# Fitting a helical minibinder to RsfS

The starting design is a 91-residue minibinder that lays two helices against the ribosomal silencing factor RsfS from Verrucomicrobiota.

Target: MEPEELAKSCAQFASDKKAEGIVVLDMREISTFTDFFVICSGTSEPHLKAIAGEIESRLRVDHGVRPAAVDGFPASQWIVLDYMQVIVHVFHQERRDFYSLEDLWSDAPRLPLAL

Starting binder: QKKSKKEKLEEALERLEKMLERWMNRMDRKFEKRIERIRELFKDASDDDSKKEREELIEKFRKKSDRQRRQFIRFFSNMKSELERELAALQ

Backbone model:
């Protein structure tokens, strides 16, 4: 599955679970670590798990794609799905501004999304 | 068995440290592979202009990798600080 297609699919699946503030950062020109960050927010720990679970389930069922790692921090309200070329960040909206992820990579272009 | 909030925060700090190490190792491996490709591309370079071009390209990628490394360290430091504050608040 191509990385741009993978990132757009993650964004769509997050949207299907009512994630807010969905942004895809194109990291290809500024990073050798990954090709895309997918960033979105939820409103509660169960909502974060629902978003991450939908992404993981849909990619596995529809495309046979599994993450290299899944990290979850119950107290931090942040879930990471590491698909190598795409890294998905699901934040509780209260934590998103504090972690400054978008500001740290503010020079990354945003991929246009049709959600 | 249900874990306490303190135990969950301590586990989150451990997992954060391991995730930082994993991401730094991946970045190092990708950097080394890129340097290998540059050296292979210029393996027959013997004149001063070609050697200069090789070193400029290596330096360009080193600066890019160093910047990315600093961005990830800051990101993880922000998260670590928040978890430590939450842990301290349980005192």

The binder's first helix runs past target Phe73, Asp71, Asp82 and Phe33. Its second sets Phe72 and Phe75 against a hydrophobic surface that includes target Phe37, Trp78, Leu101 and Trp105. Every structure and effect described here comes from computation, with nothing measured. Substitutions are always in the binder, and each candidate is made from and compared with the current lead, initially the starting design.

## Leucine in place of Arg15, asparagine in place of Arg26, isoleucine in place of Phe75

Problem: Up, down or flat: where does predicted binding go?

Solution: Sharply down. No reliable pose emerges. In the lead, Arg15 hydrogen-bonds to the backbone of target Gly72, Arg26 pairs with target Asp82, and Phe75 nestles among target Trp78, Phe91 and Leu101. Losing the charges, the ring or both could be responsible.

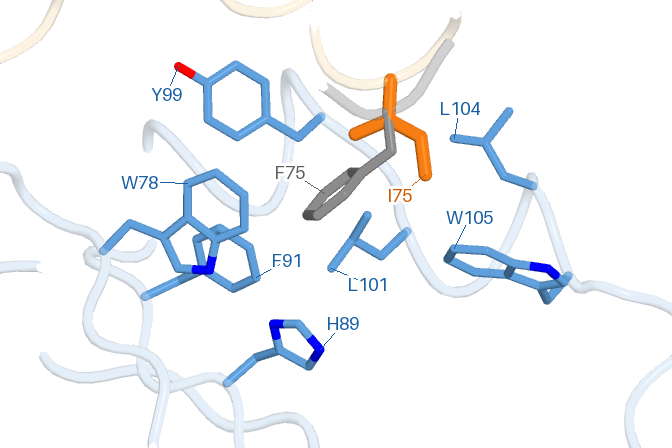
Isoleucine in place of Phe75 near target Trp78, Phe91 and Leu101, with the old side chain gray, the new orange and the target blue. Throughout, dashed lines are the polar contacts of just the one model drawn; the description keeps to bonds found in a majority of the models.

## Isoleucine in place of Ala12, glutamine in place of Arg67, serine in place of Glu82

Problem: Is this bad news for modelled binding?

Solution: Yes, bad news. The placement becomes uncertain. Ala12 lies against target Phe73, while Arg67 and Glu82 form salt bridges with target Asp107 and Arg95. Neutral replacements cannot keep those bridges, which may explain the decline.

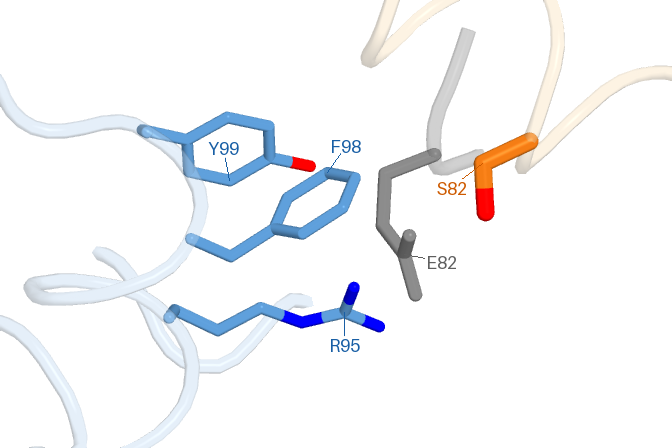
Serine in place of Glu82, with target Arg95, Phe98 and Tyr99.

## Glutamine in place of Arg22, alanine in place of Phe72, leucine in place of Phe75

Problem: Is this candidate predicted to be stickier?

Solution: No, less sticky. It has no dependable pose. Shrinking both phenylalanines probably leaves the hydrophobic surface underfilled, and glutamine cannot reproduce Arg22's salt bridge to target Asp71.

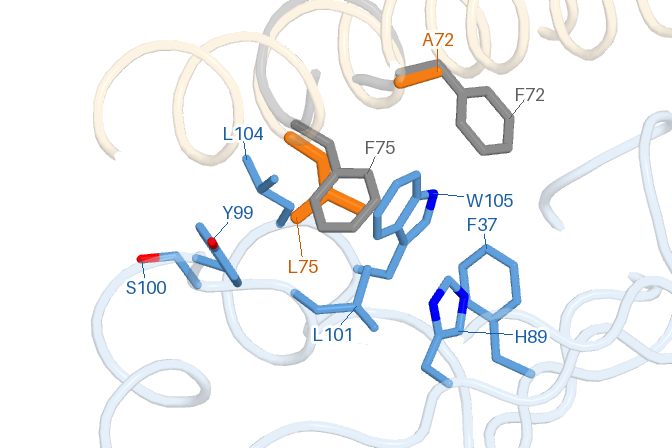
Leucine in place of Phe75 and alanine in place of Phe72, overlaid on the earlier pose near target Phe37, Leu101 and Trp105.

## Asparagine in place of Lys64

Problem: Before we order it, is it expected to hurt binding?

Solution: No, it is essentially neutral. Lys64, on the second helix, rests on target Ile30, which the shorter asparagine hardly reaches. That contact seems dispensable, and the lead stays.

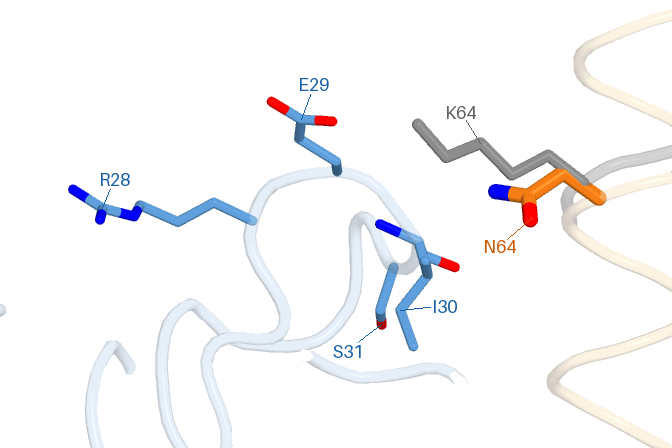
Asparagine in place of Lys64, beside target Glu29, Ile30 and Ser31.

## Lysine in place of Asn78

Problem: Does computed binding go up, go down or stay flat?

Solution: Up. Asn78, on the second helix, only grazes target Phe98 and Tyr99. Lysine lies against Tyr99, plausibly because its longer hydrocarbon stem can reach the ring. Elsewhere, binder Trp23 gains a hydrogen bond to target Asp82. This candidate becomes the current lead.

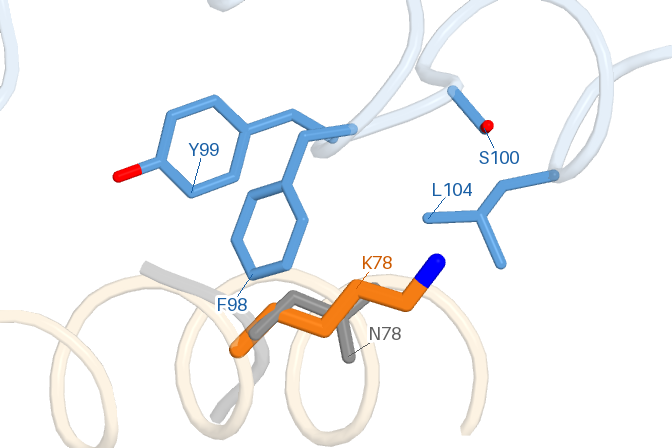
Lysine in place of Asn78, with target Phe98 and Tyr99.

## Leucine in place of Ala12, alanine in place of Leu16, lysine in place of Arg26

Problem: Do these spell trouble for predicted binding?

Solution: Yes, serious trouble. No convincing complex forms. Leu16 covers target Phe73 and Trp78, which alanine is probably too small to do. Lysine keeps Arg26's charge but lacks the flat guanidinium group suited to target Phe33 and Asp82. Added bulk at the barely engaged position 12 may also matter.

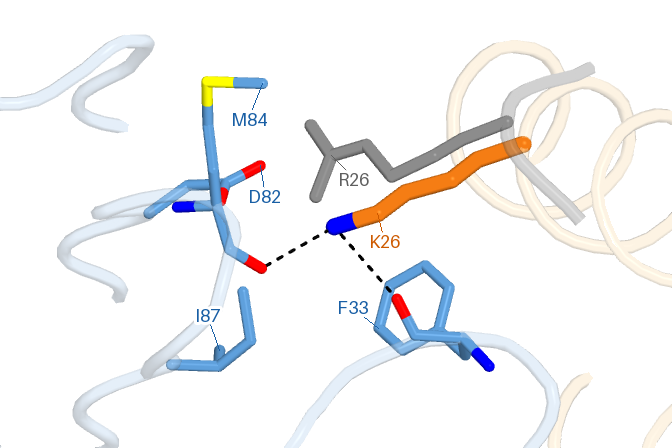
Lysine in place of Arg26, near target Phe33, Asp82 and Met84.

## Tryptophan in place of Arg74, tyrosine in place of Phe75, tyrosine in place of Met79

Problem: Should these make the binder stickier?

Solution: No, it is predicted to be less sticky. Trp74 retains contact with target Leu104, and Tyr75 adds a hydrogen bond to the backbone of target Tyr99. However, positions 75 and 79 both lose target Phe91, and the first helix sheds contacts. Larger, more polar rings may fit this patch poorly.

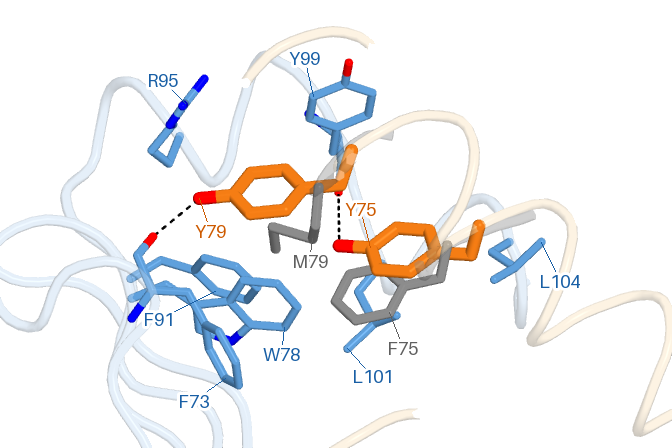
Tyrosines in place of Phe75 and Met79, among target Trp78, Phe91 and Tyr99.

## Phenylalanine in place of Trp23

Problem: Would we expect binding to suffer?

Solution: No, it is about unchanged. This first-helix ring gives up target Val80, Ile87 and the hydrogen bond to Asp82, but still meets Phe33, which apparently suffices. The lead keeps tryptophan.

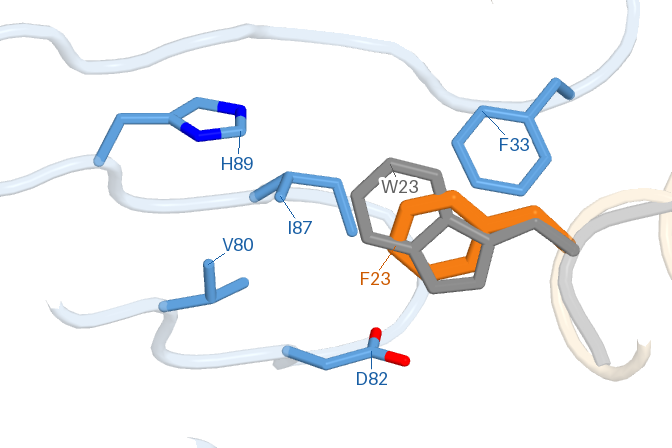
Phenylalanine in place of Trp23, with target Phe33, Val80, Asp82 and Ile87.

## Methionine in place of Lys30, glutamate in place of Arg67, isoleucine in place of Phe72

Problem: Which way does modelled binding move, if at all?

Solution: Far down. The pose is unreliable. Lys30 leans on target Thr32 and Phe33, and Phe72 on target Phe33, Phe37 and Trp105. Isoleucine may fill that aromatic cluster badly, while Glu67 would face a like charge in target Asp107.

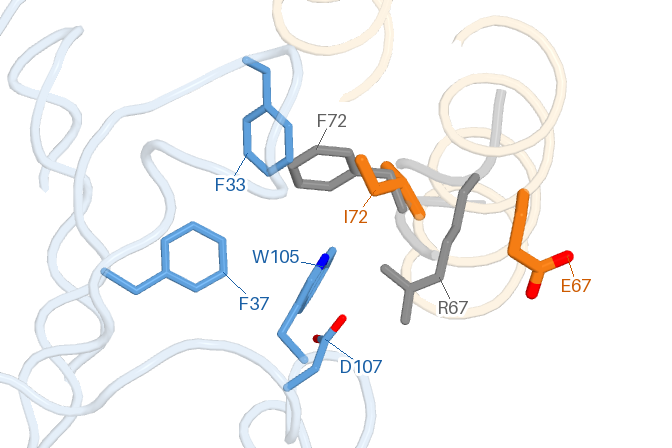
Isoleucine in place of Phe72 and glutamate in place of Arg67, near target Phe37, Trp105 and Asp107.

## Tyrosine in place of Arg15, asparagine in place of Arg22, lysine in place of Phe72

Problem: Is the prediction for binding bad news?

Solution: Yes, very bad. No trustworthy placement results. Burying lysine among the target's aromatic rings is probably costly. The candidate also gives up Arg22's bridges to target Asp71 and Asp82, and the arginine bonded to target Gly72.

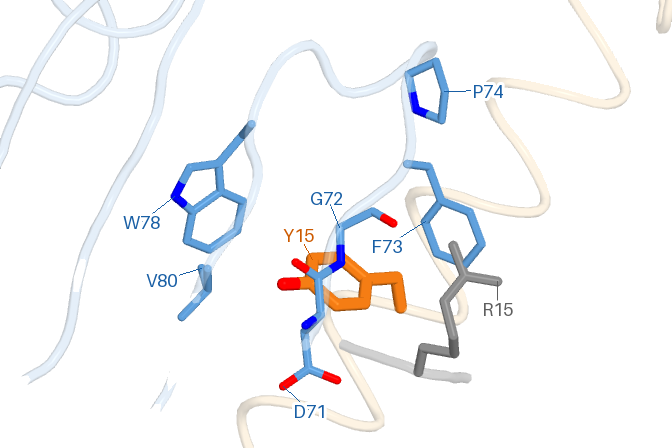
Tyrosine in place of Arg15, near target Gly72 and Phe73.

## Aspartate in place of Arg22, phenylalanine in place of Arg26, leucine in place of Gln71

Problem: Does the modelled binder get stickier?

Solution: No, much less sticky. Its position is left in doubt. Target Asp71 and Asp82 lose their arginine partners and would face a probably repulsive aspartate. Leucine also cannot make Gln71's hydrogen bonds to target Trp105 and the Leu104 backbone.

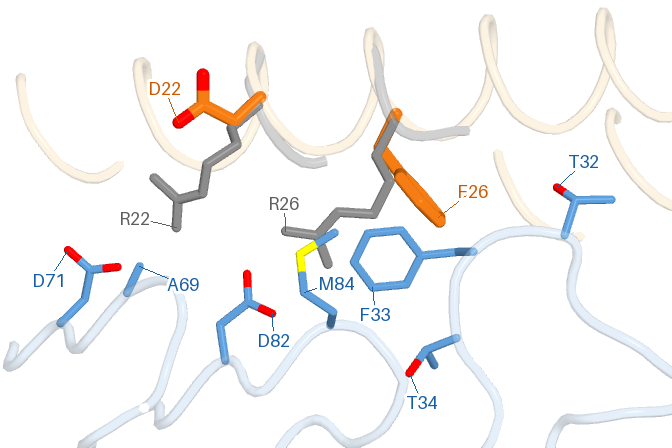
Phenylalanine in place of Arg26 and aspartate in place of Arg22, overlaid on the earlier pose near target Phe33, Asp71 and Asp82.

## Glutamate in place of Ala12, phenylalanine in place of Trp23, aspartate in place of Gln68

Problem: Before ordering these, should we expect harm to binding?

Solution: No, they are predicted to help greatly. Where Ala12 merely brushes target Phe73, glutamate hydrogen-bonds to target Ser76. Asp68 keeps glutamine's bond to target Trp105 and adds bonds to Ser31, Thr32 and the backbone of Thr32 and Phe33. A short carboxylate seems well matched to this loop's donors. Phe23, still against target Phe33, is neutral alone, so the acids are the likelier contributors, though neither is isolated. All three enter the current lead.

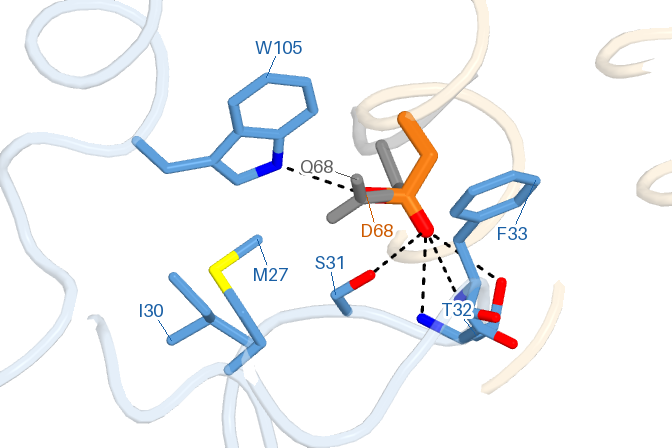
Aspartate in place of Gln68, with target Ser31, Thr32, Phe33 and Trp105.

## Glutamate in place of Lys30

Problem: Up, down or flat for predicted binding?

Solution: Flat. This first-helix position trades a hydrogen bond to the backbone of target Phe33 for packing against that residue. Its charge seems unimportant, and the lead is unchanged.

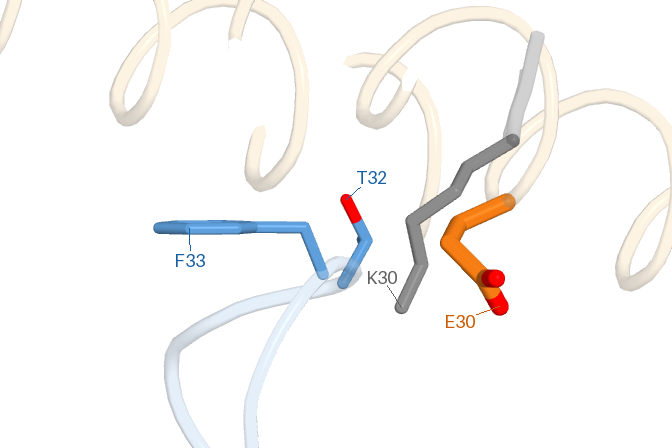
Glutamate in place of Lys30, beside target Thr32 and Phe33.

## Asparagine in place of Lys30

Problem: Is this one bad news for computed binding?

Solution: Neither good nor bad. Asparagine bonds to the backbone of target Thr32 as well as Phe33, without evident benefit. The position appears tolerant, and lysine remains.

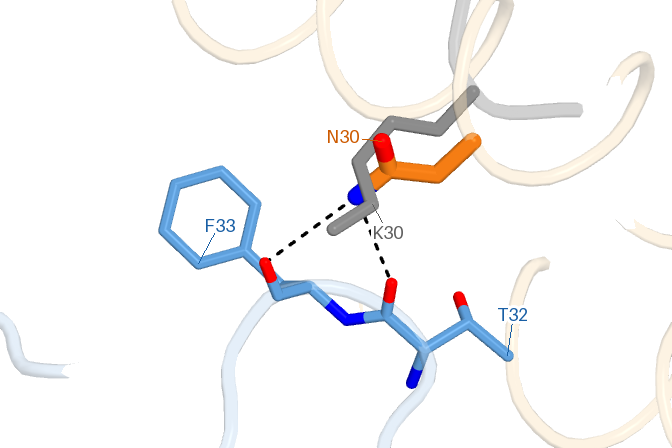
Asparagine in place of Lys30, beside target Thr32 and Phe33.

## Glycine in place of Arg15, threonine in place of Ser65, asparagine in place of Gln71

Problem: Is a stickier binder predicted?

Solution: Yes, stickier. Thr65 hydrogen-bonds to target Thr32, which serine scarcely reaches. Asn71 preserves glutamine's contacts with target Leu104 and Trp105. Gly15 gives up contact with target Gly72, while binder Glu12 settles against target Phe73, Pro74 and Ala75, perhaps using the freed space. Credit cannot be divided, and all three join the current lead.

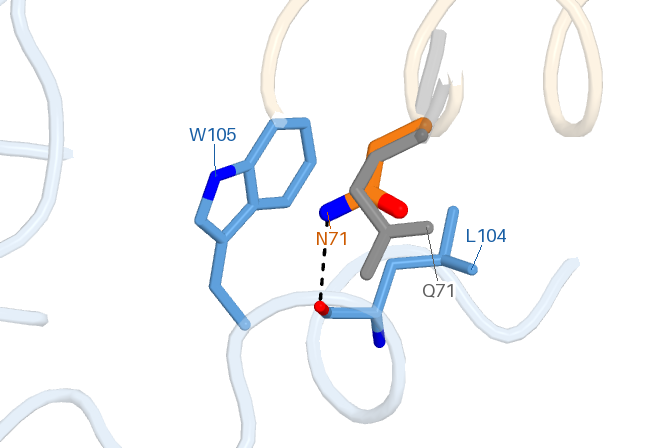
Asparagine in place of Gln71, with target Leu104 and Trp105.

## Tyrosine in place of Arg26, phenylalanine in place of Lys64, leucine in place of Asp68

Problem: If we order this candidate, is binding expected to suffer?

Solution: Yes, severely. No credible pose remains. Leucine cannot supply Asp68's hydrogen bonds to the target loop, phenylalanine cannot make Lys64's bond to the backbone of target Glu29, and tyrosine forfeits the salt bridge to target Asp82. These polar losses probably add up.

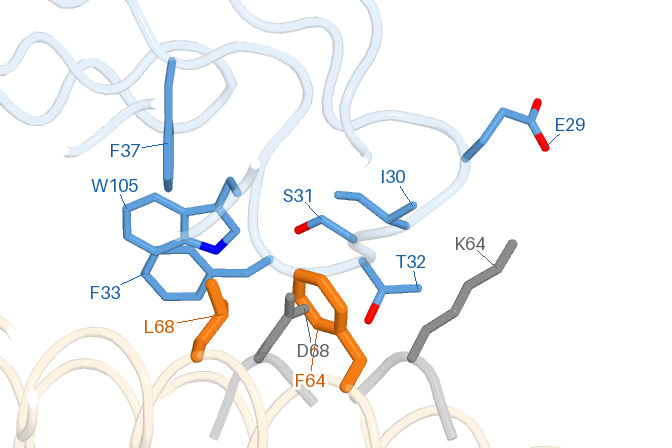
Leucine in place of Asp68 and phenylalanine in place of Lys64, near target Ile30, Ser31, Thr32 and Trp105.

## What RsfS wants from a binder

The best design carries Glu12, Gly15, Phe23, Thr65, Asp68, Asn71 and Lys78. It has a confidently modelled interface and far better predicted binding than the start.

Final binder: QKKSKKEKLEEELEGLEKMLERFMNRMDRKFEKRIERIRELFKDASDDDSKKEREELIEKFRKKTDRDRRNFIRFFSKMKSELERELAALQ

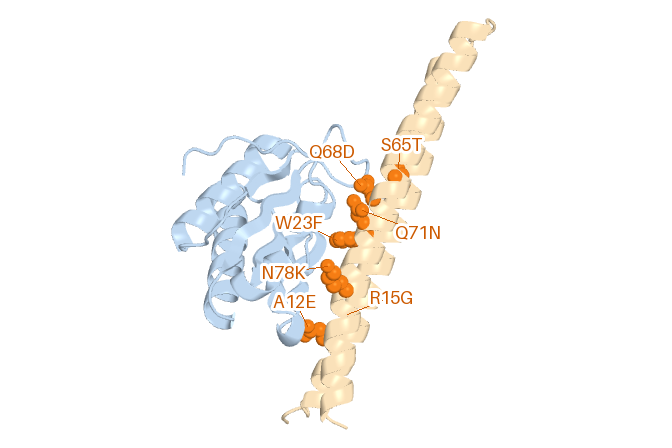
The final complex, with the target pale blue, the binder pale orange and side chains differing from the start as orange spheres.

The predictions favor a hydrophobic core: binder Phe72 against target Phe33, Phe37 and Trp105, and binder Phe75, Met79 and Leu16 around target Trp78. They favor arginines at 22, 26 and 67, facing target Asp71, Asp82 and Asp107. At the edges they prefer Asp68 and Thr65 bonding to the target's Ser31–Phe33 loop, Glu12 reaching target Ser76, a side-chain amide at 71, and Lys78 along target Tyr99. Binder positions 23, 30 and 64 tolerate the single substitutions tried.

They disfavor replacing the core phenylalanines, removing or reversing those arginines' charges, and putting hydrophobic side chains at 68 or 71. These warnings come from combined substitutions, so each position's individual importance remains an inference.